The starting design is a 77-residue, three-helix minibinder that lies along the helices of the flagellar protein FliJ from Methylocystaceae.

Target sequence: MNWKNQRRILAVHEQLHRIEVGRLSRLERKARELKDEEARIVECLDGNRNLIALFPEVVLQRLKANIRQQQDLRNEVDRQTEVTLEQAKRVKQAERLVADAQMERDRIMELEELHEVIEHYATQRDFSAP

Starting design: SSLEKLRRILDEELAVTARNYRAVAAAGTPDSPAILRRLANVGRVFAEMRRYVTERIEESRRTGGGDEALRARLDAS

Computed backbone of the complex, before any changes:
């Protein structure tokens, strides 16, 4: 229909896509933080082997919590990745509709300009002398 | 591979715990029963940790290749 309406629809999808990319980026940052925390826990335990033996249940609970959080967050990242990819597809579909509407609008305007040119010369070259 | 390093640490600590358990059991002092209970608890926790870490290593291996391809598509978009 109206190419201005299609451009507004595209802008909405582009904004939704930016939101989903932002959500994905925040989840990925948290995933990296959990992985870094895991590495720090392991290095701390490696340097303080007696700590494990003194507080085994506390160490176990912390490791299980970190590992579980990483798995839960991995699942969230996977889910958000699919949402973000789906929104990217909607942006590309909206881009195609804008491009199609632009081409049709340009074709109509070109034909109207040609018609005006033809009518101008037809009125100047009127053969009413009879 | 922090989880693989942790598993190696746990294997080393399990060996030490088992060695200490045998030594205390052989000594047979009045304090041995309490010390053996503590060593057994430590061993059980280390073994539980090792099982949990092994499960997570195996799960990570099952999912790793597909995730990389999907992320590359997303980064390209």

Binder helix 1 sets Leu6 against target Val42 and Leu63, with salt bridges nearby. Helix 2 follows the target from Ile52 to Gln71, and helix 3 reaches target Glu28, Thr81 and Leu85. All structures and binding effects here are computed, and none has been tested experimentally. Each design is built on the best one so far, the incumbent, and compared with it.

## Design 1: Arg71Lys

The predicted effect of Arg71Lys on binding is neutral. Binder Arg71 forms a salt bridge with target Glu28, while lysine keeps the charge but finds no lasting partner. A new hydrogen bond from binder Arg56 to target Gln70 may offset the loss. The starting design remains the incumbent.

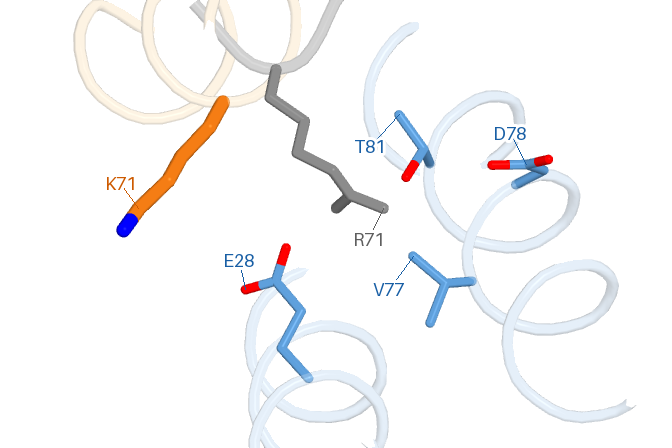
Arg71Lys near target Glu28, Val77, Asp78 and Thr81, with the old side chain gray, the new one orange and target residues blue. Here and below, any dashes link polar atoms that lie close in one sampled model; a bond that most other predictions lack is treated as absent in the text.

## Design 2: Ser2Leu+Arg71Tyr

Ser2Leu+Arg71Tyr is predicted to render the binder less potent. In the incumbent, the small Ser2 rests on target Ala39 and Val42, and Arg71 pairs with target Glu28. Leucine adds bulk and tyrosine removes the charge, but the variant cannot be placed reliably, so neither can be singled out. Both are dropped.

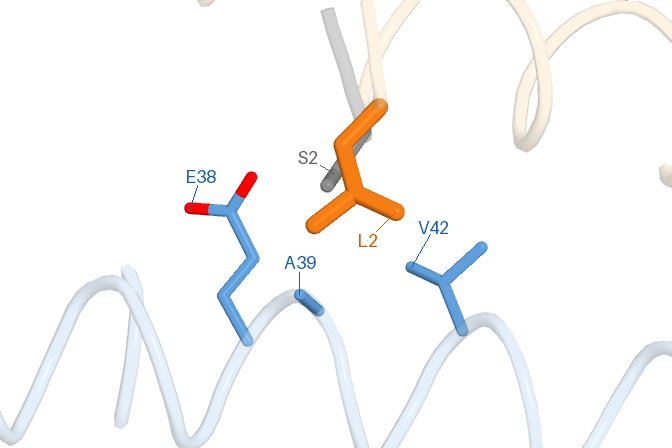
Ser2Leu laid onto the earlier design's pose, beside target Glu38, Ala39 and Val42.

## Design 3: Gly64Trp

The Gly64Trp variant is modelled as binding much like the incumbent. This loop glycine only grazes target Arg74, and tryptophan makes no stable contact, so its large ring apparently has nothing to bury against. Glycine stays.

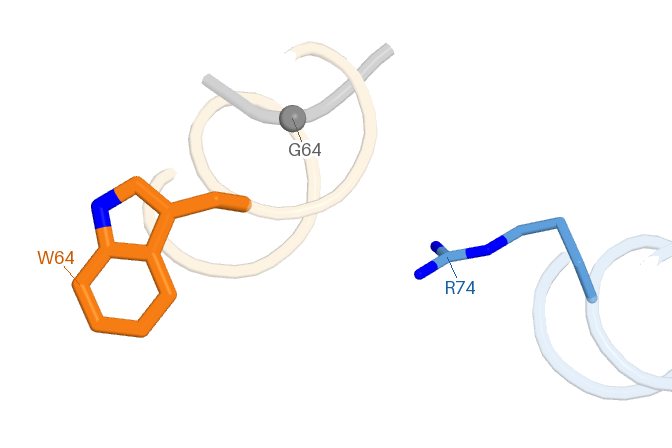
Gly64Trp with target Arg74.

## Design 4: Leu6Tyr+Met49Phe

For predicted binding, Leu6Tyr+Met49Phe is severely detrimental. Binder Leu6 and Met49 converge on target Leu63, with Met49 also covering Val59 and Leu60. Rigid aromatic rings may overcrowd a patch that accommodates leucine and flexible methionine. With no dependable pose for the variant, that is only an inference, and either replacement could be responsible. Neither is kept.

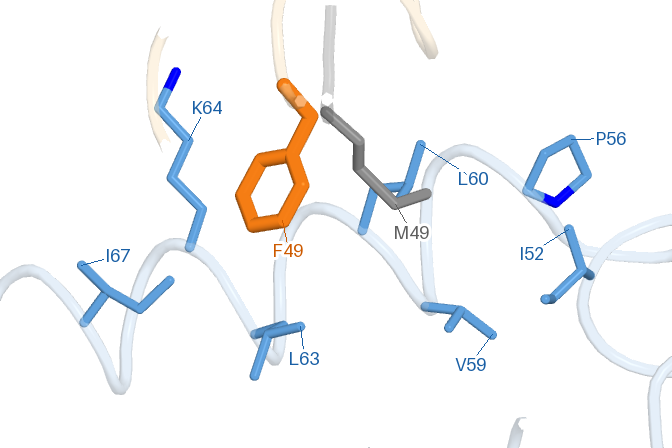
Met49Phe among target residues including Val59, Leu60 and Leu63.

## Design 5: Glu59Asp

Glu59Asp is expected to make the design bind no differently. Binder Glu59 hydrogen-bonds to target Gln71, whereas the shorter aspartate pairs with target Arg74. Binder Asp67 loses its own bridge to that arginine, so this looks like an exchange of partners with little net gain. The incumbent stands.

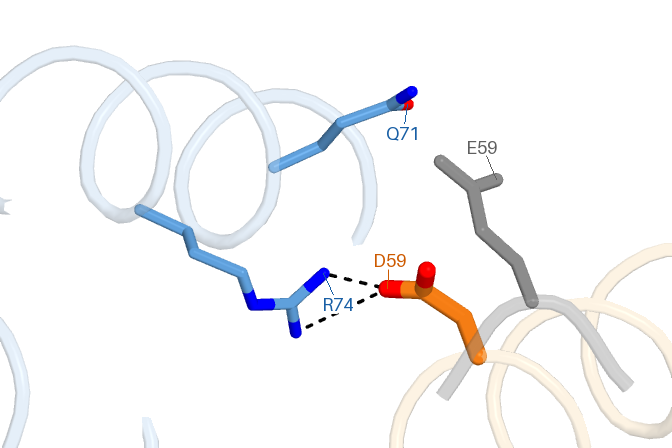
Glu59Asp with target Gln71 and Arg74.

## Design 6: Glu59Ser

Introducing Glu59Ser keeps the computed affinity about level. Serine gives up the hydrogen bond to target Gln71, while contacts shift elsewhere, including a new bond from binder Asn41 to target Glu57. Together with the aspartate result, this suggests that the Glu59 bond is dispensable. Serine is not adopted.

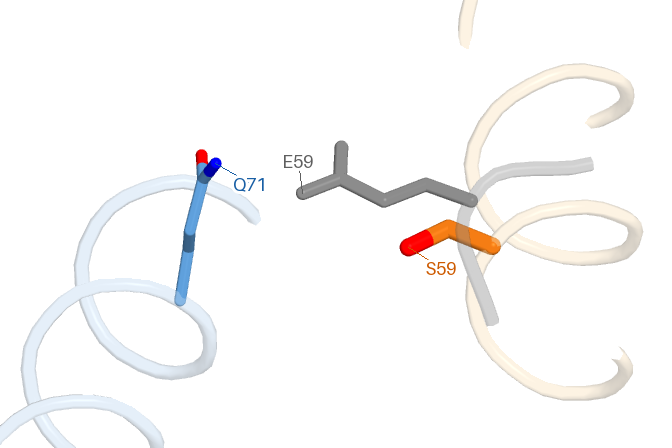
Glu59Ser with target Gln71.

## Design 7: Ser2Met+Val42Trp

The predicted effect of Ser2Met+Val42Trp is unfavorable. Binder Ser2 lies against target Ala39 and Val42, while the binder's own Val42 just brushes target Ala53 and Pro56. Both replacements add bulk where room may be limited, but no trustworthy pose emerges to show which matters. The pair is discarded.

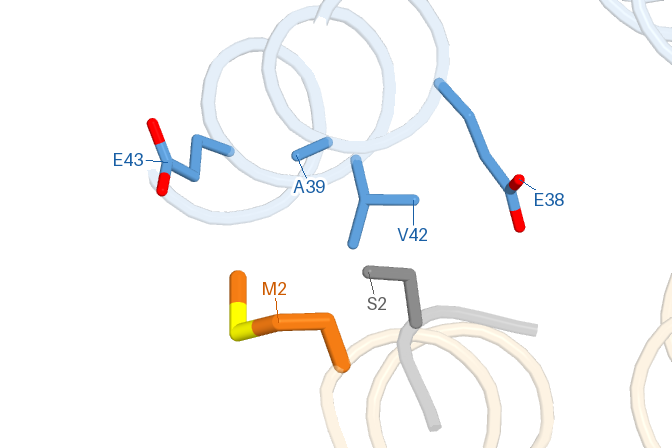
Ser2Met beside target Glu38, Ala39, Val42 and Glu43.

## Design 8: Tyr52His+Arg56Val

Tyr52His+Arg56Val leaves the binder neither more nor less potent in the prediction. Binder Tyr52 leans on target Lys64 and Ile67, but the smaller histidine reaches only Lys64. Valine retains Arg56's packing against target Ile67 and forfeits its hydrogen bond to Gln71. A level result could hide opposing effects, and the pair is not carried forward.

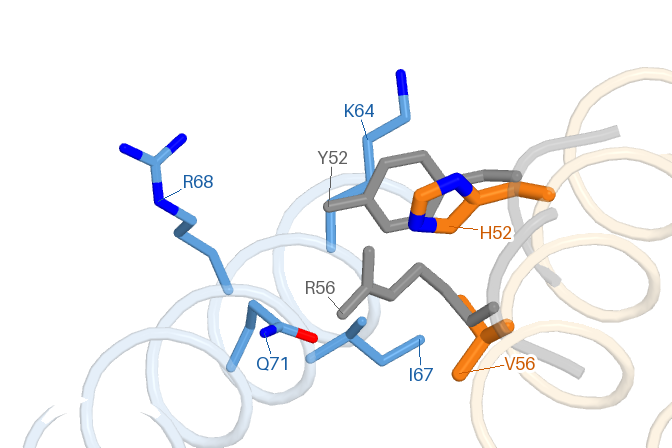
Tyr52His+Arg56Val with target Lys64, Ile67, Arg68 and Gln71.

## Design 9: Glu12Tyr

The Glu12Tyr variant is about equal to the incumbent in modelled binding. Binder Glu12 and Glu13 both lose their salt bridges to target Arg49, which the tyrosine hardly reaches. New packing of binder Glu13 and Met49 against target Ile52 may compensate. Glu12 stays.

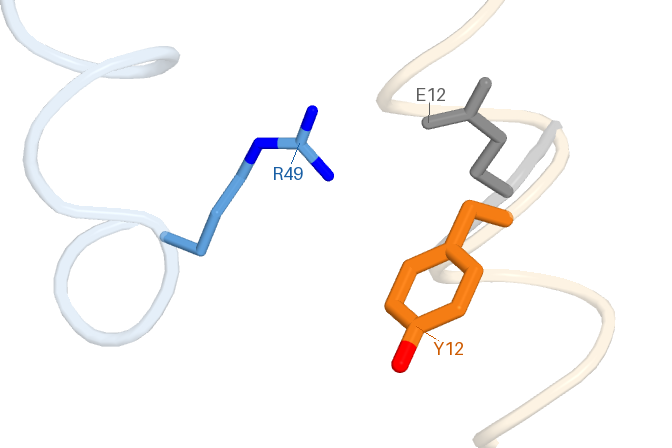
Glu12Tyr with target Arg49.

## Design 10: Arg56Val

For predicted binding, Arg56Val alone is beneficial, and this design becomes the incumbent. The hydrogen bond to target Gln71 goes, while contact with Ile67 remains. No new contact explains the gain, though a compact nonpolar group may suit isoleucine better than a long, charged one. By comparison, Tyr52His appears to cancel this benefit in design 8.

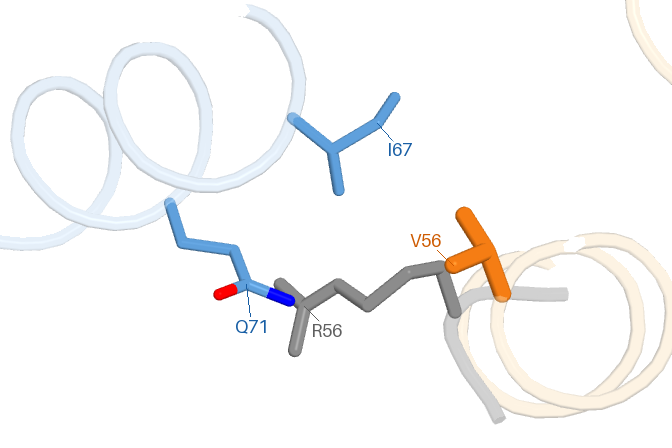
Arg56Val with target Ile67 and Gln71.

## Design 11: Arg71Asp

Arg71Asp is expected to make the design bind worse. The salt bridge to target Glu28 disappears, and aspartate finds no other partner. Lysine loses the same bridge without penalty, so the likelier cause is charge reversal near an acidic part of the target. Arg71 is retained.

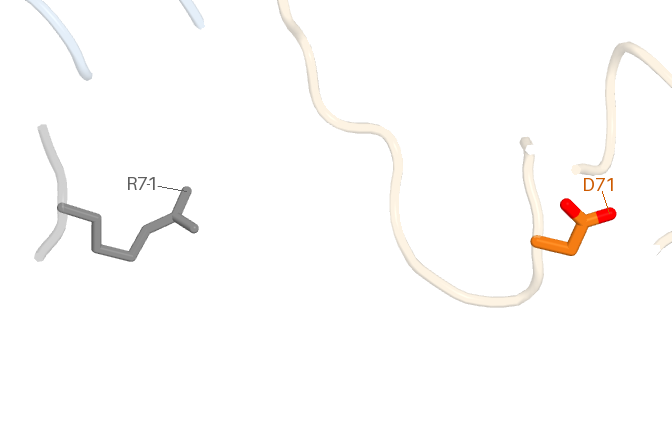
Arg71Asp with the old binder laid onto the new pose and no target residue near enough to draw.

## Design 12: Asn41Phe

Introducing Asn41Phe raises the computed affinity. Binder Asn41 only skims target Glu57, whereas phenylalanine packs against it, plausibly using the nonpolar stem of the glutamate. Binder Phe46 also gains contact with target Pro56, while Val45 releases target Glu57. Phe41 joins Val56 in the incumbent.

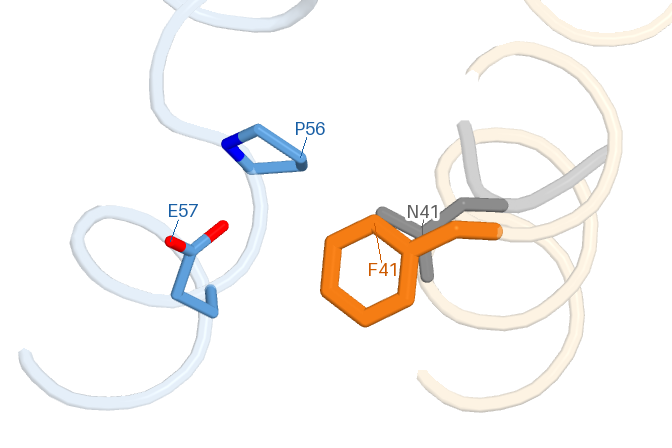
Asn41Phe with target Pro56 and Glu57.

## Design 13: Asp67Asn

The predicted effect of Asp67Asn is neutral. Binder Asp67 bridges to target Arg74 but also sits near the like-charged Asp78. The uncharged amide, only lightly touching target Val77 and Asp78, removes both attraction and repulsion, which may balance out. Asp67 stays.

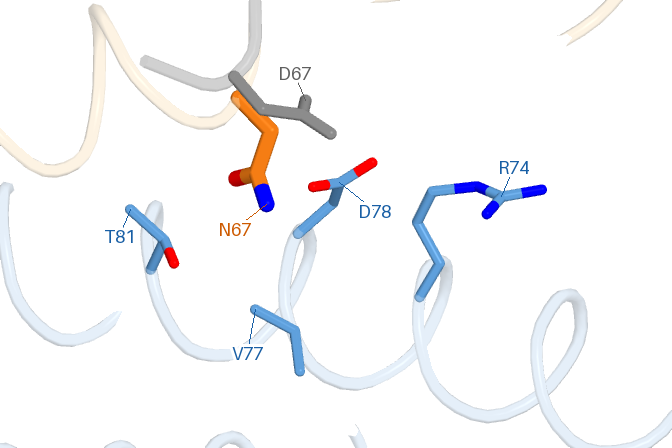
Asp67Asn with target Arg74, Val77, Asp78 and Thr81.

## Design 14: Leu70Arg

Leu70Arg renders the binder more potent in the prediction. Leucine simply rests on target Thr81. Arginine packs against target Val77 and Thr81, hydrogen-bonds to Thr81 and forms a salt bridge with Glu28, so its hydrocarbon stem and charged tip both seem suited to this mixed surface. Binder Asp67 also ceases to sit close to target Asp78. Arg70 is carried forward.

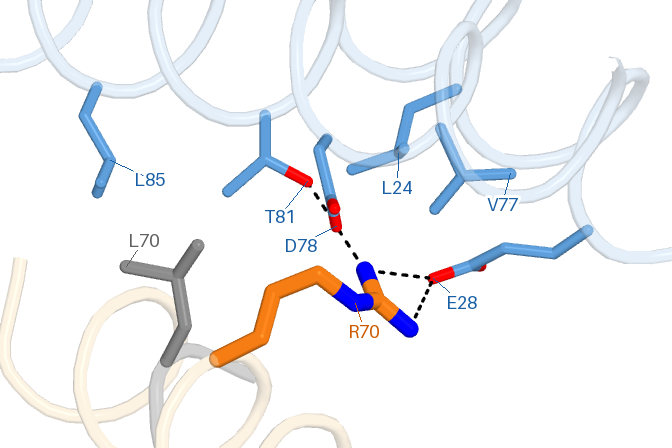
Leu70Arg among target residues including Glu28, Val77 and Thr81.

## Design 15: Glu48Leu

The Glu48Leu variant is no different from the incumbent in expected binding. Binder Glu48 lies against target Leu60 and pairs with Lys64, and leucine maintains neither interaction. The contacts do not explain why this is tolerated. Glu48 is kept.

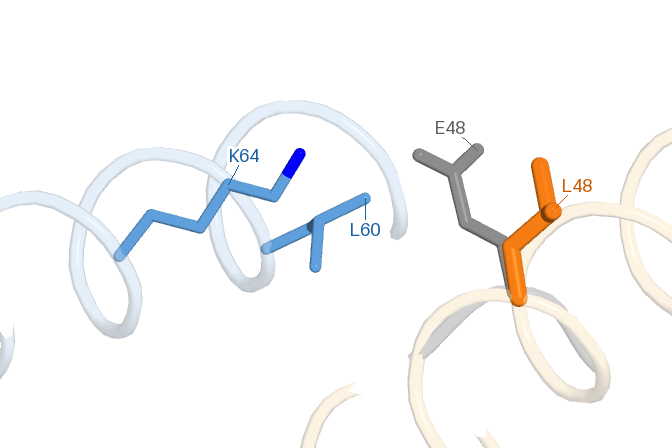
Glu48Leu with target Leu60 and Lys64.

## Design 16: Phe46Ile+Ser60Glu

For modelled binding, Phe46Ile+Ser60Glu is beneficial, and both replacements are kept. Isoleucine holds on to target Ile52 but gives up phenylalanine's contacts with Ala53 and Pro56. Binder Ser60 has no regular partner, whereas glutamate reaches target Lys35, at the price of approaching Glu38. The gain could come from that salt bridge, an easier fit at position 46, or both.

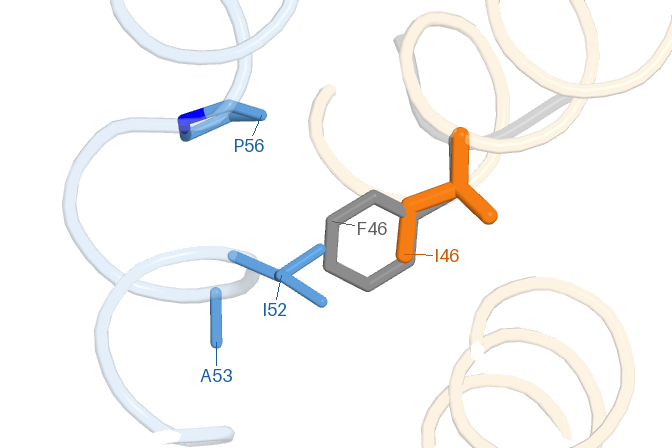
Phe46Ile with target Ile52, Ala53 and Pro56.

## What the predictions favor

The best design carries Asn41Phe+Phe46Ile+Arg56Val+Ser60Glu+Leu70Arg. It is predicted to bind far better than the start, with a confidently modelled interface.

Final design: SSLEKLRRILDEELAVTARNYRAVAAAGTPDSPAILRRLAFVGRVIAEMRRYVTEVIEEERRTGGGDEARRARLDAS

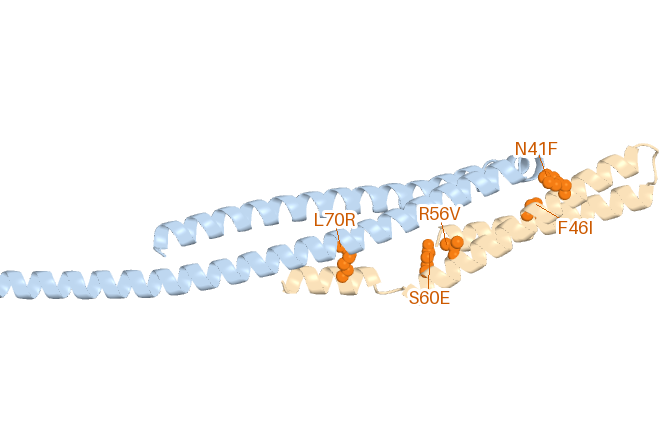
The final complex, with the target pale blue, the binder pale orange and side chains that differ from the start as orange spheres.

The predictions favor a nonpolar center of binder Leu6, Val45, Ile46, Met49, Tyr52 and a compact Val56, covering the target from Ile52 to Ile67, with an aromatic Phe41 against target Glu57. Around it they favor complementary charges: arginine at binder position 70 and a positive residue at 71 near target Glu28, and possibly Glu60, tested only alongside Ile46, facing target Lys35. Binder positions 12, 48, 59, 64 and 67 tolerate the replacements tried, so a salt bridge alone does not mark a position as essential.

The predictions argue against aspartate at binder position 71, histidine at 52 alongside Val56, and a bulkier residue at 2 combined with Tyr71 or Trp42. Above all, they disfavor placing aromatic rings at positions 6 and 49 together.